User: An aspartate on a helix sits amid the site this nanobody is modelled against, on a carrier domain-containing protein from Actinomycetota.

The target sequence is: MTPQRARELVEAALTRVAPDADLAALAPDADIREALELDSLDFLTYVETLSESSGCRIEEDDYPAFTTVAGGADFLVAHASAP

The starting nanobody is: EVQLLESGGGEVQPGGSLRLSCAASGFTNEPLWMSWYRQAPGKQREWVSTIRVTGGAYYAESVKGRFTISRDNAKNTLYLQMSSLRAEDTAVYYCAATTRWVPSGDRMRESDVDYWGQGTLVTVKP

Predicted structure:
């Protein structure tokens, strides 16, 4: 998976849980839970959406990476070659 | 088991160039971050450069414009191209990898490193 594709998937999943968000204004290292005011259910929905769309297995220990767009993209690129 | 194996160290005159390599093996998934550190005799190990799995690169101020970090994820290899070398660059250079996400921003701390290589010596002769 390319870095560009990984970012596209992260942003699509965020749009599902925060459809009014201005993702272009979001710093890549900003905490999305604070910036987009996501509650616990929103965050879980975001991660589950991303796991389905990417085919990557995302476990609770992985969740800290997904608190930023940059961390989520890194995770997807690192795990794209996993069976 | 995870292994990091540095190579490419040696002696070089001031102003010279060297390319360090670090062969990585045994990782289930690509490390999120790979880094170079260095330790001069009698000094503490210091951070040199870090590269994300996505290609974003970061440098210590002392090496900006002279060193270039790169990684080849398909070959599991980390590189450090060093140019305009100075006597102060003399050190043992260590490859490092981080497999967990850490909130380090644009600089890695040693406590963030999960795996270390054995090191390769770079000597810049006067």
């Amino acid at each position: 998976m390319t870095p560009q594709r990984a970012r596209e998937l992260v942003e699509a999943a965020l749009t599902r849980v925060a459809p009014d968000a201005d993702l272009a204004a979001l710093a890549p290292d900003a905490d999305i839970r604070e910036a987009l005011e996501l509650d616990s259910l929103d965050f879980l929905t975001y991660v589950e959406t991303l796991s389905e769309s990417s085919g990557c297995r995302i476990e609770e220990d992985d969740y800290p990476a997904f608190t930023t767009v940059a961390g989520g993209a890194d995770f997807l690129v690192a795990h794209a070659s996993a069976p | 088991e995870v292994q990091l194996l540095e190579s490419g160290g040696g002696e070089v005159q001031p102003g010279g160039s060297l390319r360090l390599s670090c062969a990585a093996s045994g990782f289930t998934n690509e490390p999120l971050w790979m880094s170079w550190y260095r330790q001069a005799p009698g000094k503490q190990r210091e951070w040199v450069s870090t590269i994300r799995v996505t290609g974003g690169a970061y440098y210590a101020e002392s090496v900006k414009g002279r060193f270039t970090i790169s990684r080849d994820n398909a070959k599991n290899t980390l590189y450090l191209q060093m140019s305009s070398l100075r006597a102060e660059d003399t050190a043992v250079y260590y490859c490092a990898a981080t497999t967990r996400w850490v909130p380090s921003g644009d600089r890695m701390r040693e406590s963030d490193v999960d795996y270390w290589g054995q090191g390769t010596l770079v000597t810049v002769k006067p």

How do the two meet?

Reply: That aspartate, the target's Asp74, lies against the binder's Leu32 in CDR1 and Arg52, Val53 and Thr54 in CDR2. CDR1 also reaches the target's Ala78 and His79, while CDR3 meets its Pro64 and Ala65. Numbering is sequential along each chain, following no antibody scheme. Every structure and outcome here is a computed prediction, and none has been checked by experiment.

User: What does arginine in place of Val53 do?

Reply: Val53 rests against the target's Asp74, Val77 and Ala78. With arginine the modelled interface deteriorates, so the starting design remains the current lead. The variant has no reliable placement; a long, charged side chain probably suits this largely nonpolar patch poorly.

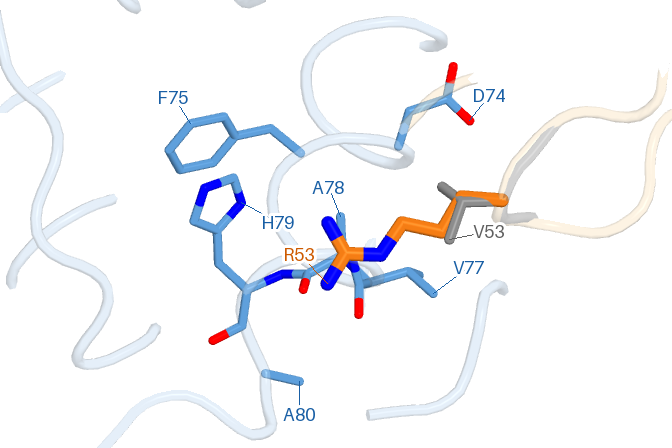
Arginine (orange) in place of Val53 (gray), overlaid on the earlier pose, with target residues including Asp74, Val77 and Ala78 in blue. Each close-up shows one of several predicted models, with close polar atoms joined by dashes; the text goes by what most predictions agree on, which may be fewer bonds.

User: And histidine in place of Asn29?

Reply: Asn29, in CDR1, touches the target's His79. The modelled interface improves, and this design becomes the current lead. His29 meets the same partner, perhaps offering its ring a broader surface than the amide does.

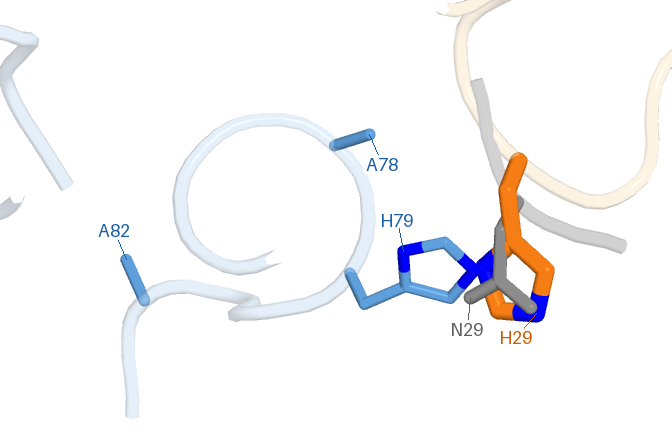
Histidine in place of Asn29, near the target's Ala78, His79 and Ala82.

User: What about valine in place of Trp101?

Reply: Trp101, in CDR3, covers the target's Pro64 and Ala65. Here the modelled interface deteriorates. The pose is uncertain, but valine is probably too small to replace an aromatic face lying against proline.

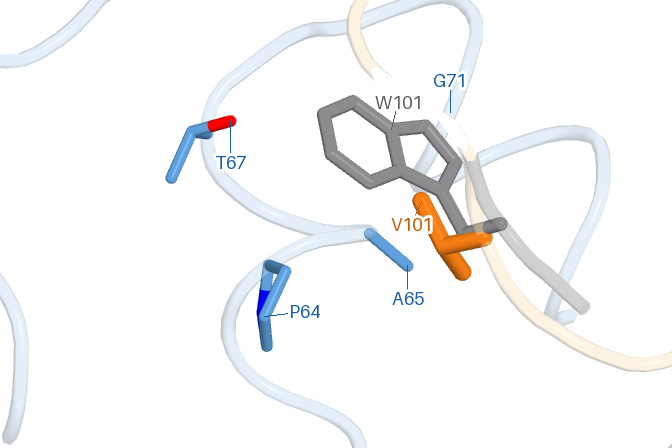
Valine in place of Trp101, with the target's Pro64 and Ala65.

User: How does arginine in place of Trp33 fare?

Reply: Trp33, in CDR1, only grazes the target's Asp74. The modelled interface deteriorates sharply, and no dependable pose emerges. So slight a contact hardly explains this, though another positive charge might disturb the binder's loops around Arg52.

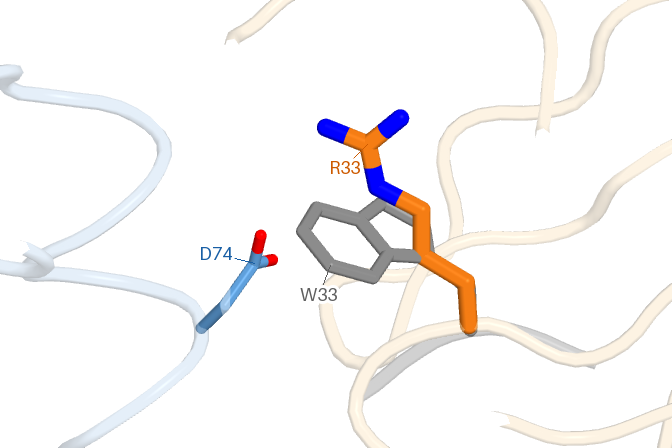
Arginine in place of Trp33, overlaid on the earlier pose beside the target's Asp74.

User: And arginine in place of Leu32?

Reply: Leu32 leans on the target's Asp74. Again the modelled interface deteriorates greatly, leaving the binder's position unresolved. An opposite charge is not automatically useful near an aspartate, and leucine's compact nonpolar shape may matter more here.

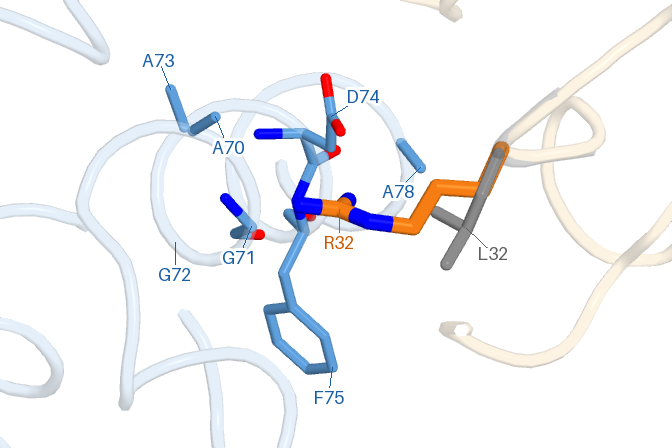
Arginine in place of Leu32, overlaid on the earlier pose near the target's Gly71, Asp74 and Phe75.

User: What happens with histidine in place of Arg52?

Reply: Arg52 presses against the target's Asp74 and forms a salt bridge with it. The modelled interface deteriorates severely, with no trustworthy pose. Histidine is shorter and mostly neutral, so it probably cannot sustain that pairing.

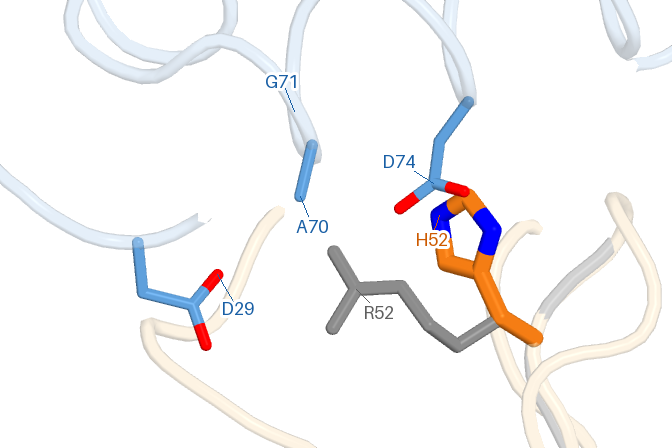
Histidine in place of Arg52, overlaid on the earlier pose near the target's Asp29 and Asp74.

User: What about arginine in place of His29?

Reply: In the current lead, His29 lies against the target's His79. The modelled interface deteriorates, and histidine stays. The variant cannot be placed with confidence, but a long, flexible cation may settle against that ring less readily.

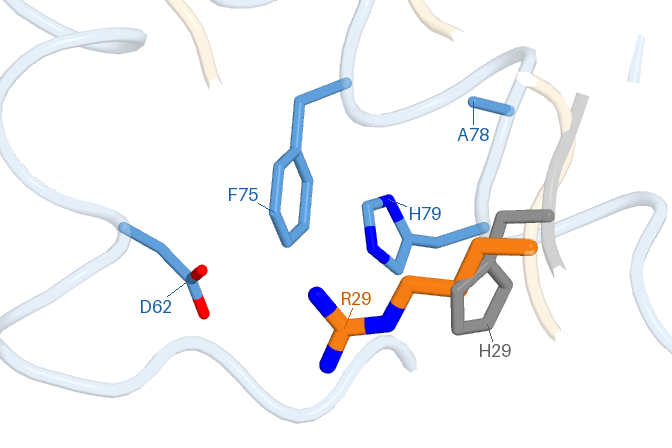
Arginine in place of His29, with the target's Asp62, Phe75, Ala78 and His79.

User: And valine in place of Thr54?

Reply: Thr54 nestles among the target's Pro3, Ala73, Asp74 and Val77, and hydrogen-bonds to Asp74. The modelled interface deteriorates heavily, and the pose becomes uncertain. Valine has nearly threonine's shape but no hydroxyl, which suggests that the polar group is what counts.

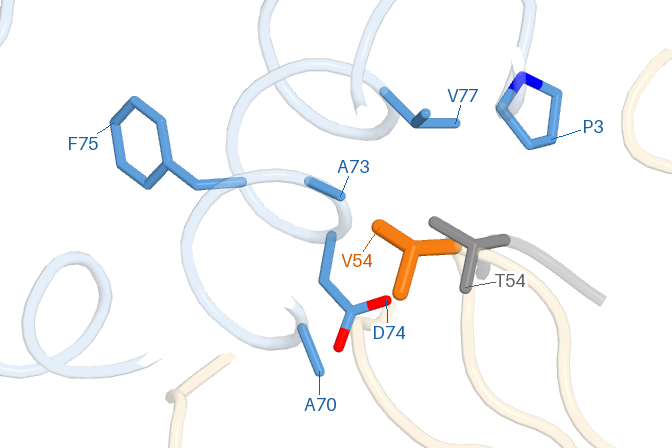
Valine in place of Thr54, overlaid on the earlier pose among the target's Pro3, Ala73, Asp74 and Val77.

User: What does glycine in place of Arg52 do?

Reply: It removes the side chain that pairs with the target's Asp74. The modelled interface deteriorates steeply, without a settled pose. Lost charge and packing are the likely causes, and glycine may also loosen CDR2.

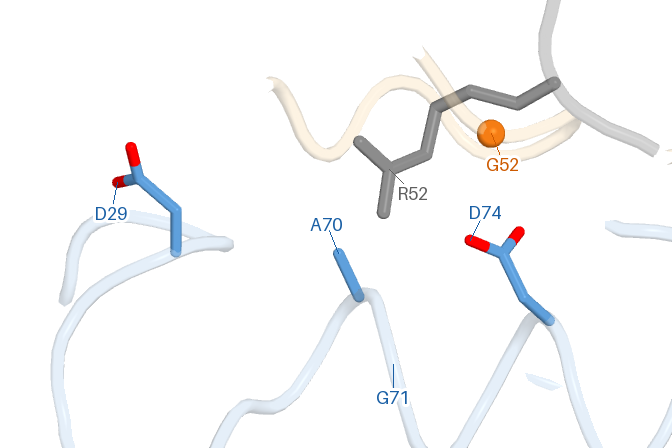
Glycine in place of Arg52, with the target's Asp29, Ala70, Gly71 and Asp74.

User: How about histidine in place of Val53?

Reply: Valine sits on the target helix at Asp74, Val77 and Ala78. With histidine, the modelled interface deteriorates by a wide margin, and no convincing arrangement is predicted. Together with the arginine result, this suggests that larger, more polar side chains fit badly here.

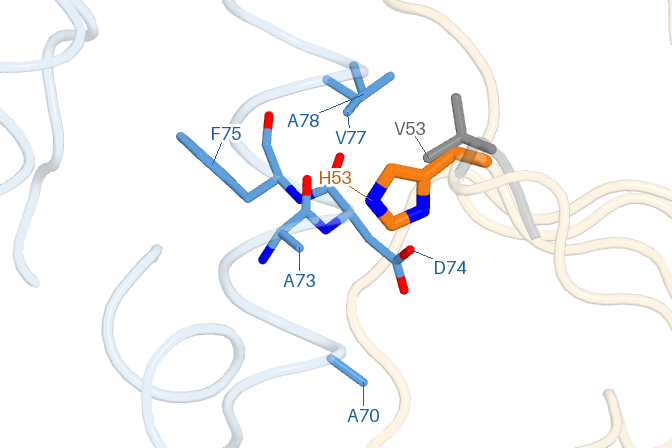
Histidine in place of Val53, overlaid on the earlier pose near the target's Asp74, Val77 and Ala78.

User: And lysine in place of Arg52?

Reply: This substitution keeps the positive charge that arginine presents to the target's Asp74. The modelled interface deteriorates sharply, and the placement is unreliable. Charge alone seems insufficient: arginine's flat guanidinium group reaches farther and can offer a carboxylate two hydrogen bonds at once.

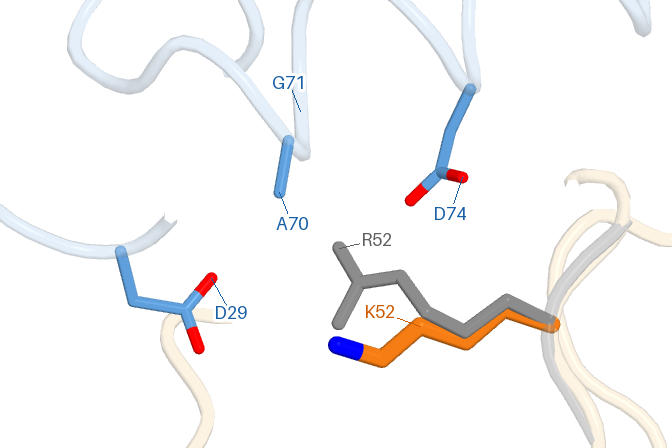
Lysine in place of Arg52, overlaid on the earlier pose near the target's Asp29 and Asp74.

User: What about tyrosine in place of Trp33?

Reply: The tryptophan just brushes the target's Asp74. The modelled interface improves, so Tyr33 joins His29 in the current lead. Tyrosine makes no consistent target contact, which leaves the gain unexplained; a smaller aromatic ring might help neighbouring binder residues settle.

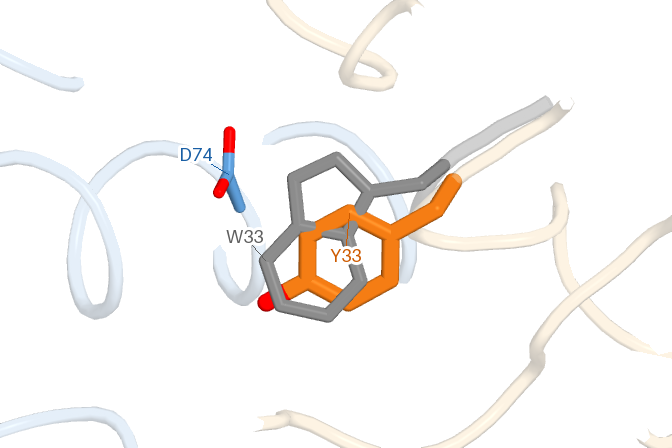
Tyrosine in place of Trp33, with the target's Asp74.

User: And leucine in place of Glu30?

Reply: Glu30, in CDR1, touches the target's Ala78. The modelled interface improves greatly, and the current lead now carries His29, Leu30 and Tyr33. Leu30 still rests on Ala78, and their backbones now share a hydrogen bond. A nonpolar side chain probably suits alanine's methyl group better than a carboxylate does, and may let the main chains approach.

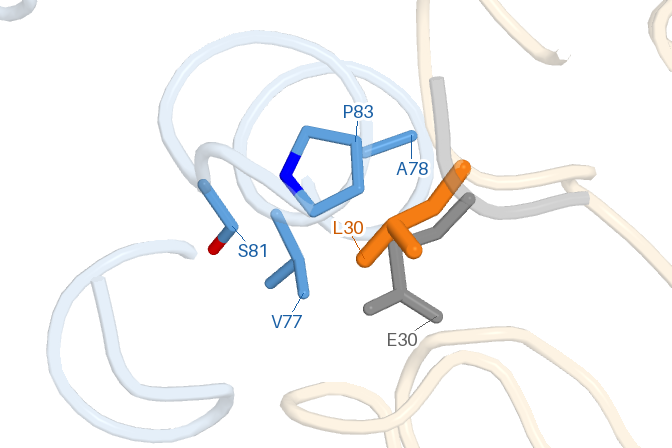
Leucine in place of Glu30, near the target's Val77, Ala78, Ser81 and Pro83.

User: How does tyrosine in place of Arg52 fare?

Reply: Arg52 still supplies the salt bridge to the target's Asp74. Without it the modelled interface deteriorates severely, and the pose is in doubt. Tyrosine offers bulk and a hydroxyl, but apparently neither replaces the charged guanidinium.

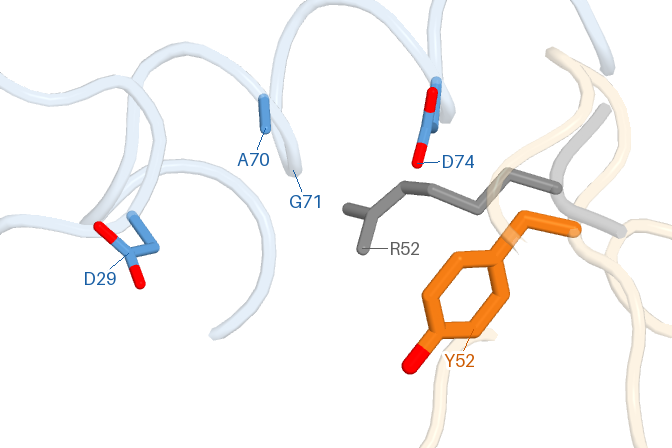
Tyrosine in place of Arg52, with the target's Asp29, Ala70, Gly71 and Asp74.

User: What happens with valine in place of Thr28?

Reply: Thr28, in CDR1, has no lasting contact with the target. The modelled interface is essentially unchanged, and the current lead keeps threonine. Valine finds no partner either, which probably explains why this hydroxyl is dispensable when that of Thr54 is not.

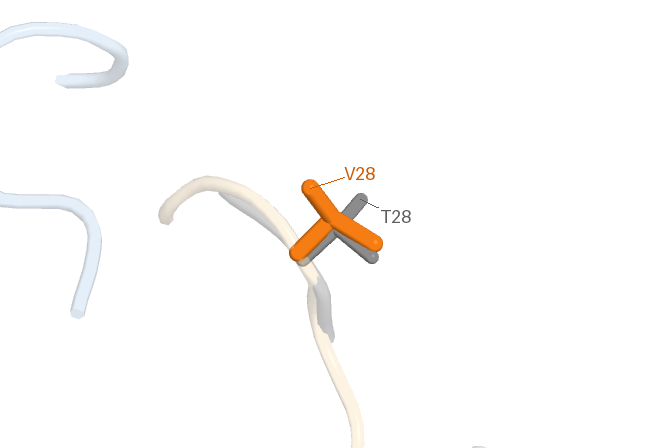
Valine in place of Thr28, with no target residue near enough to draw.

User: And tyrosine in place of Phe27?

Reply: Phe27, also in CDR1, makes no regular target contact. The modelled interface holds about level, so phenylalanine stays. Tyr27 likewise does not engage the target. Elsewhere, the binder's Leu32 loses its contact with the target's Asp74, at no evident cost.

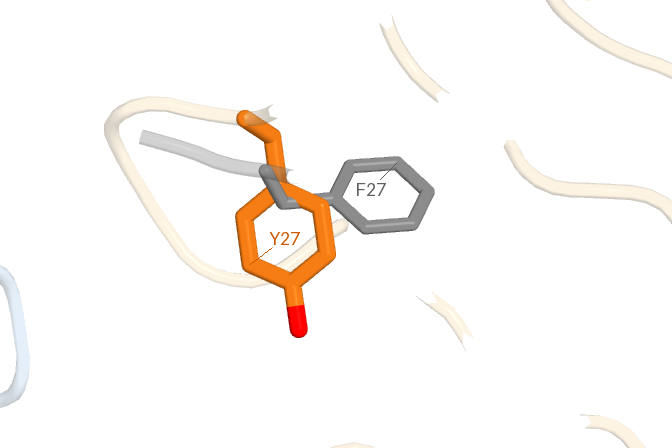
Tyrosine in place of Phe27, with no target residue within drawing range.

User: What does threonine in place of Trp101 do?

Reply: Tryptophan spans the target's Pro64 and Ala65. The modelled interface deteriorates greatly. Thr101 reaches Ala65 but loses Pro64, which supports the idea that a short, branched side chain leaves this patch poorly covered.

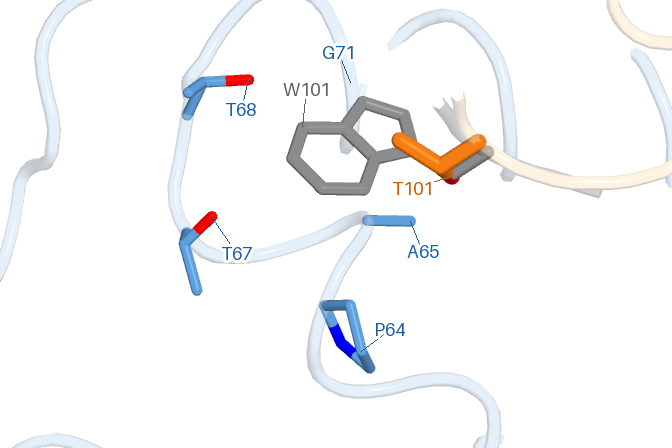
Threonine in place of Trp101, near the target's Pro64, Ala65 and Thr67.

User: And tyrosine in place of Trp101?

Reply: This exchanges the ring system lying on the target's Pro64 and Ala65. The modelled interface stays much the same, and the current lead retains tryptophan. Tyr101 keeps both contacts and also touches the target's Gly71, so an aromatic face appears to be the requirement.

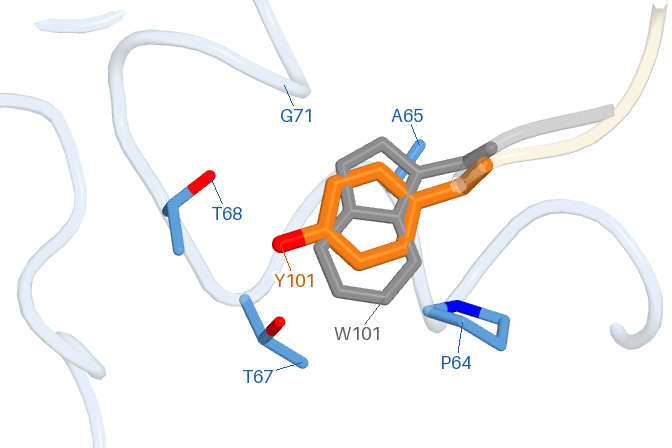
Tyrosine in place of Trp101, near the target's Pro64, Ala65 and Gly71.

User: What about methionine in place of Thr54?

Reply: Threonine contacts the target's Pro3, Ala73, Asp74 and Val77, with a hydrogen bond to Asp74. The modelled interface deteriorates sharply. Met54 keeps those neighbours and adds the target's Arg7, but its hydrogen bond to Asp74 is a backbone one. As with valine, the missing hydroxyl is the likely cause, and extra contact does not compensate.

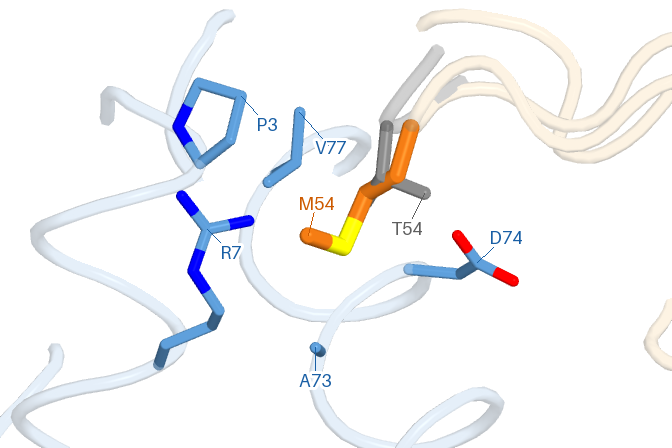
Methionine in place of Thr54, among the target's Pro3, Arg7, Ala73, Asp74 and Val77.

User: Which design comes out best overall?

Reply: It is the one with histidine in place of Asn29, leucine in place of Glu30 and tyrosine in place of Trp33. Its modelled interface improves greatly on the starting one, although it is predicted with only moderate confidence.

Its sequence is: EVQLLESGGGEVQPGGSLRLSCAASGFTHLPLYMSWYRQAPGKQREWVSTIRVTGGAYYAESVKGRFTISRDNAKNTLYLQMSSLRAEDTAVYYCAATTRWVPSGDRMRESDVDYWGQGTLVTVKP

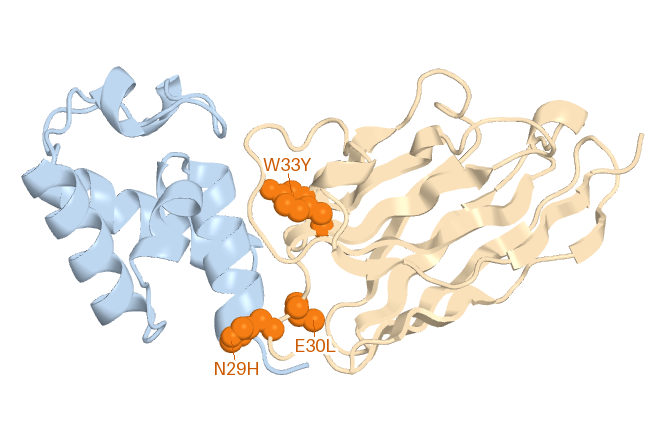
The whole final complex, with the target pale blue, the binder pale orange and the side chains that differ from the start as orange spheres.

User: So what does this target want from a binder?

Reply: The predictions favor a binder that meets the target's Asp74 with two specific partners: arginine at binder position 52 for the salt bridge, and threonine at 54 for a hydrogen bond. Around them, they favor nonpolar side chains, with valine at 53, leucine at 32, and leucine at 30 against the target's Ala78. Rings complete the picture: histidine at 29 beside the target's His79, tryptophan or tyrosine at 101 over its Pro64 and Ala65, and tyrosine at 33, whose benefit may be indirect.

They disfavor arginine at binder positions 29, 32, 33 and 53, histidine at 53, and short, branched residues at 101. Even close substitutes for Arg52 and Thr54 fare badly in the models, whereas conservative substitutions at 27 and 28, which make no steady contact with the target, change little.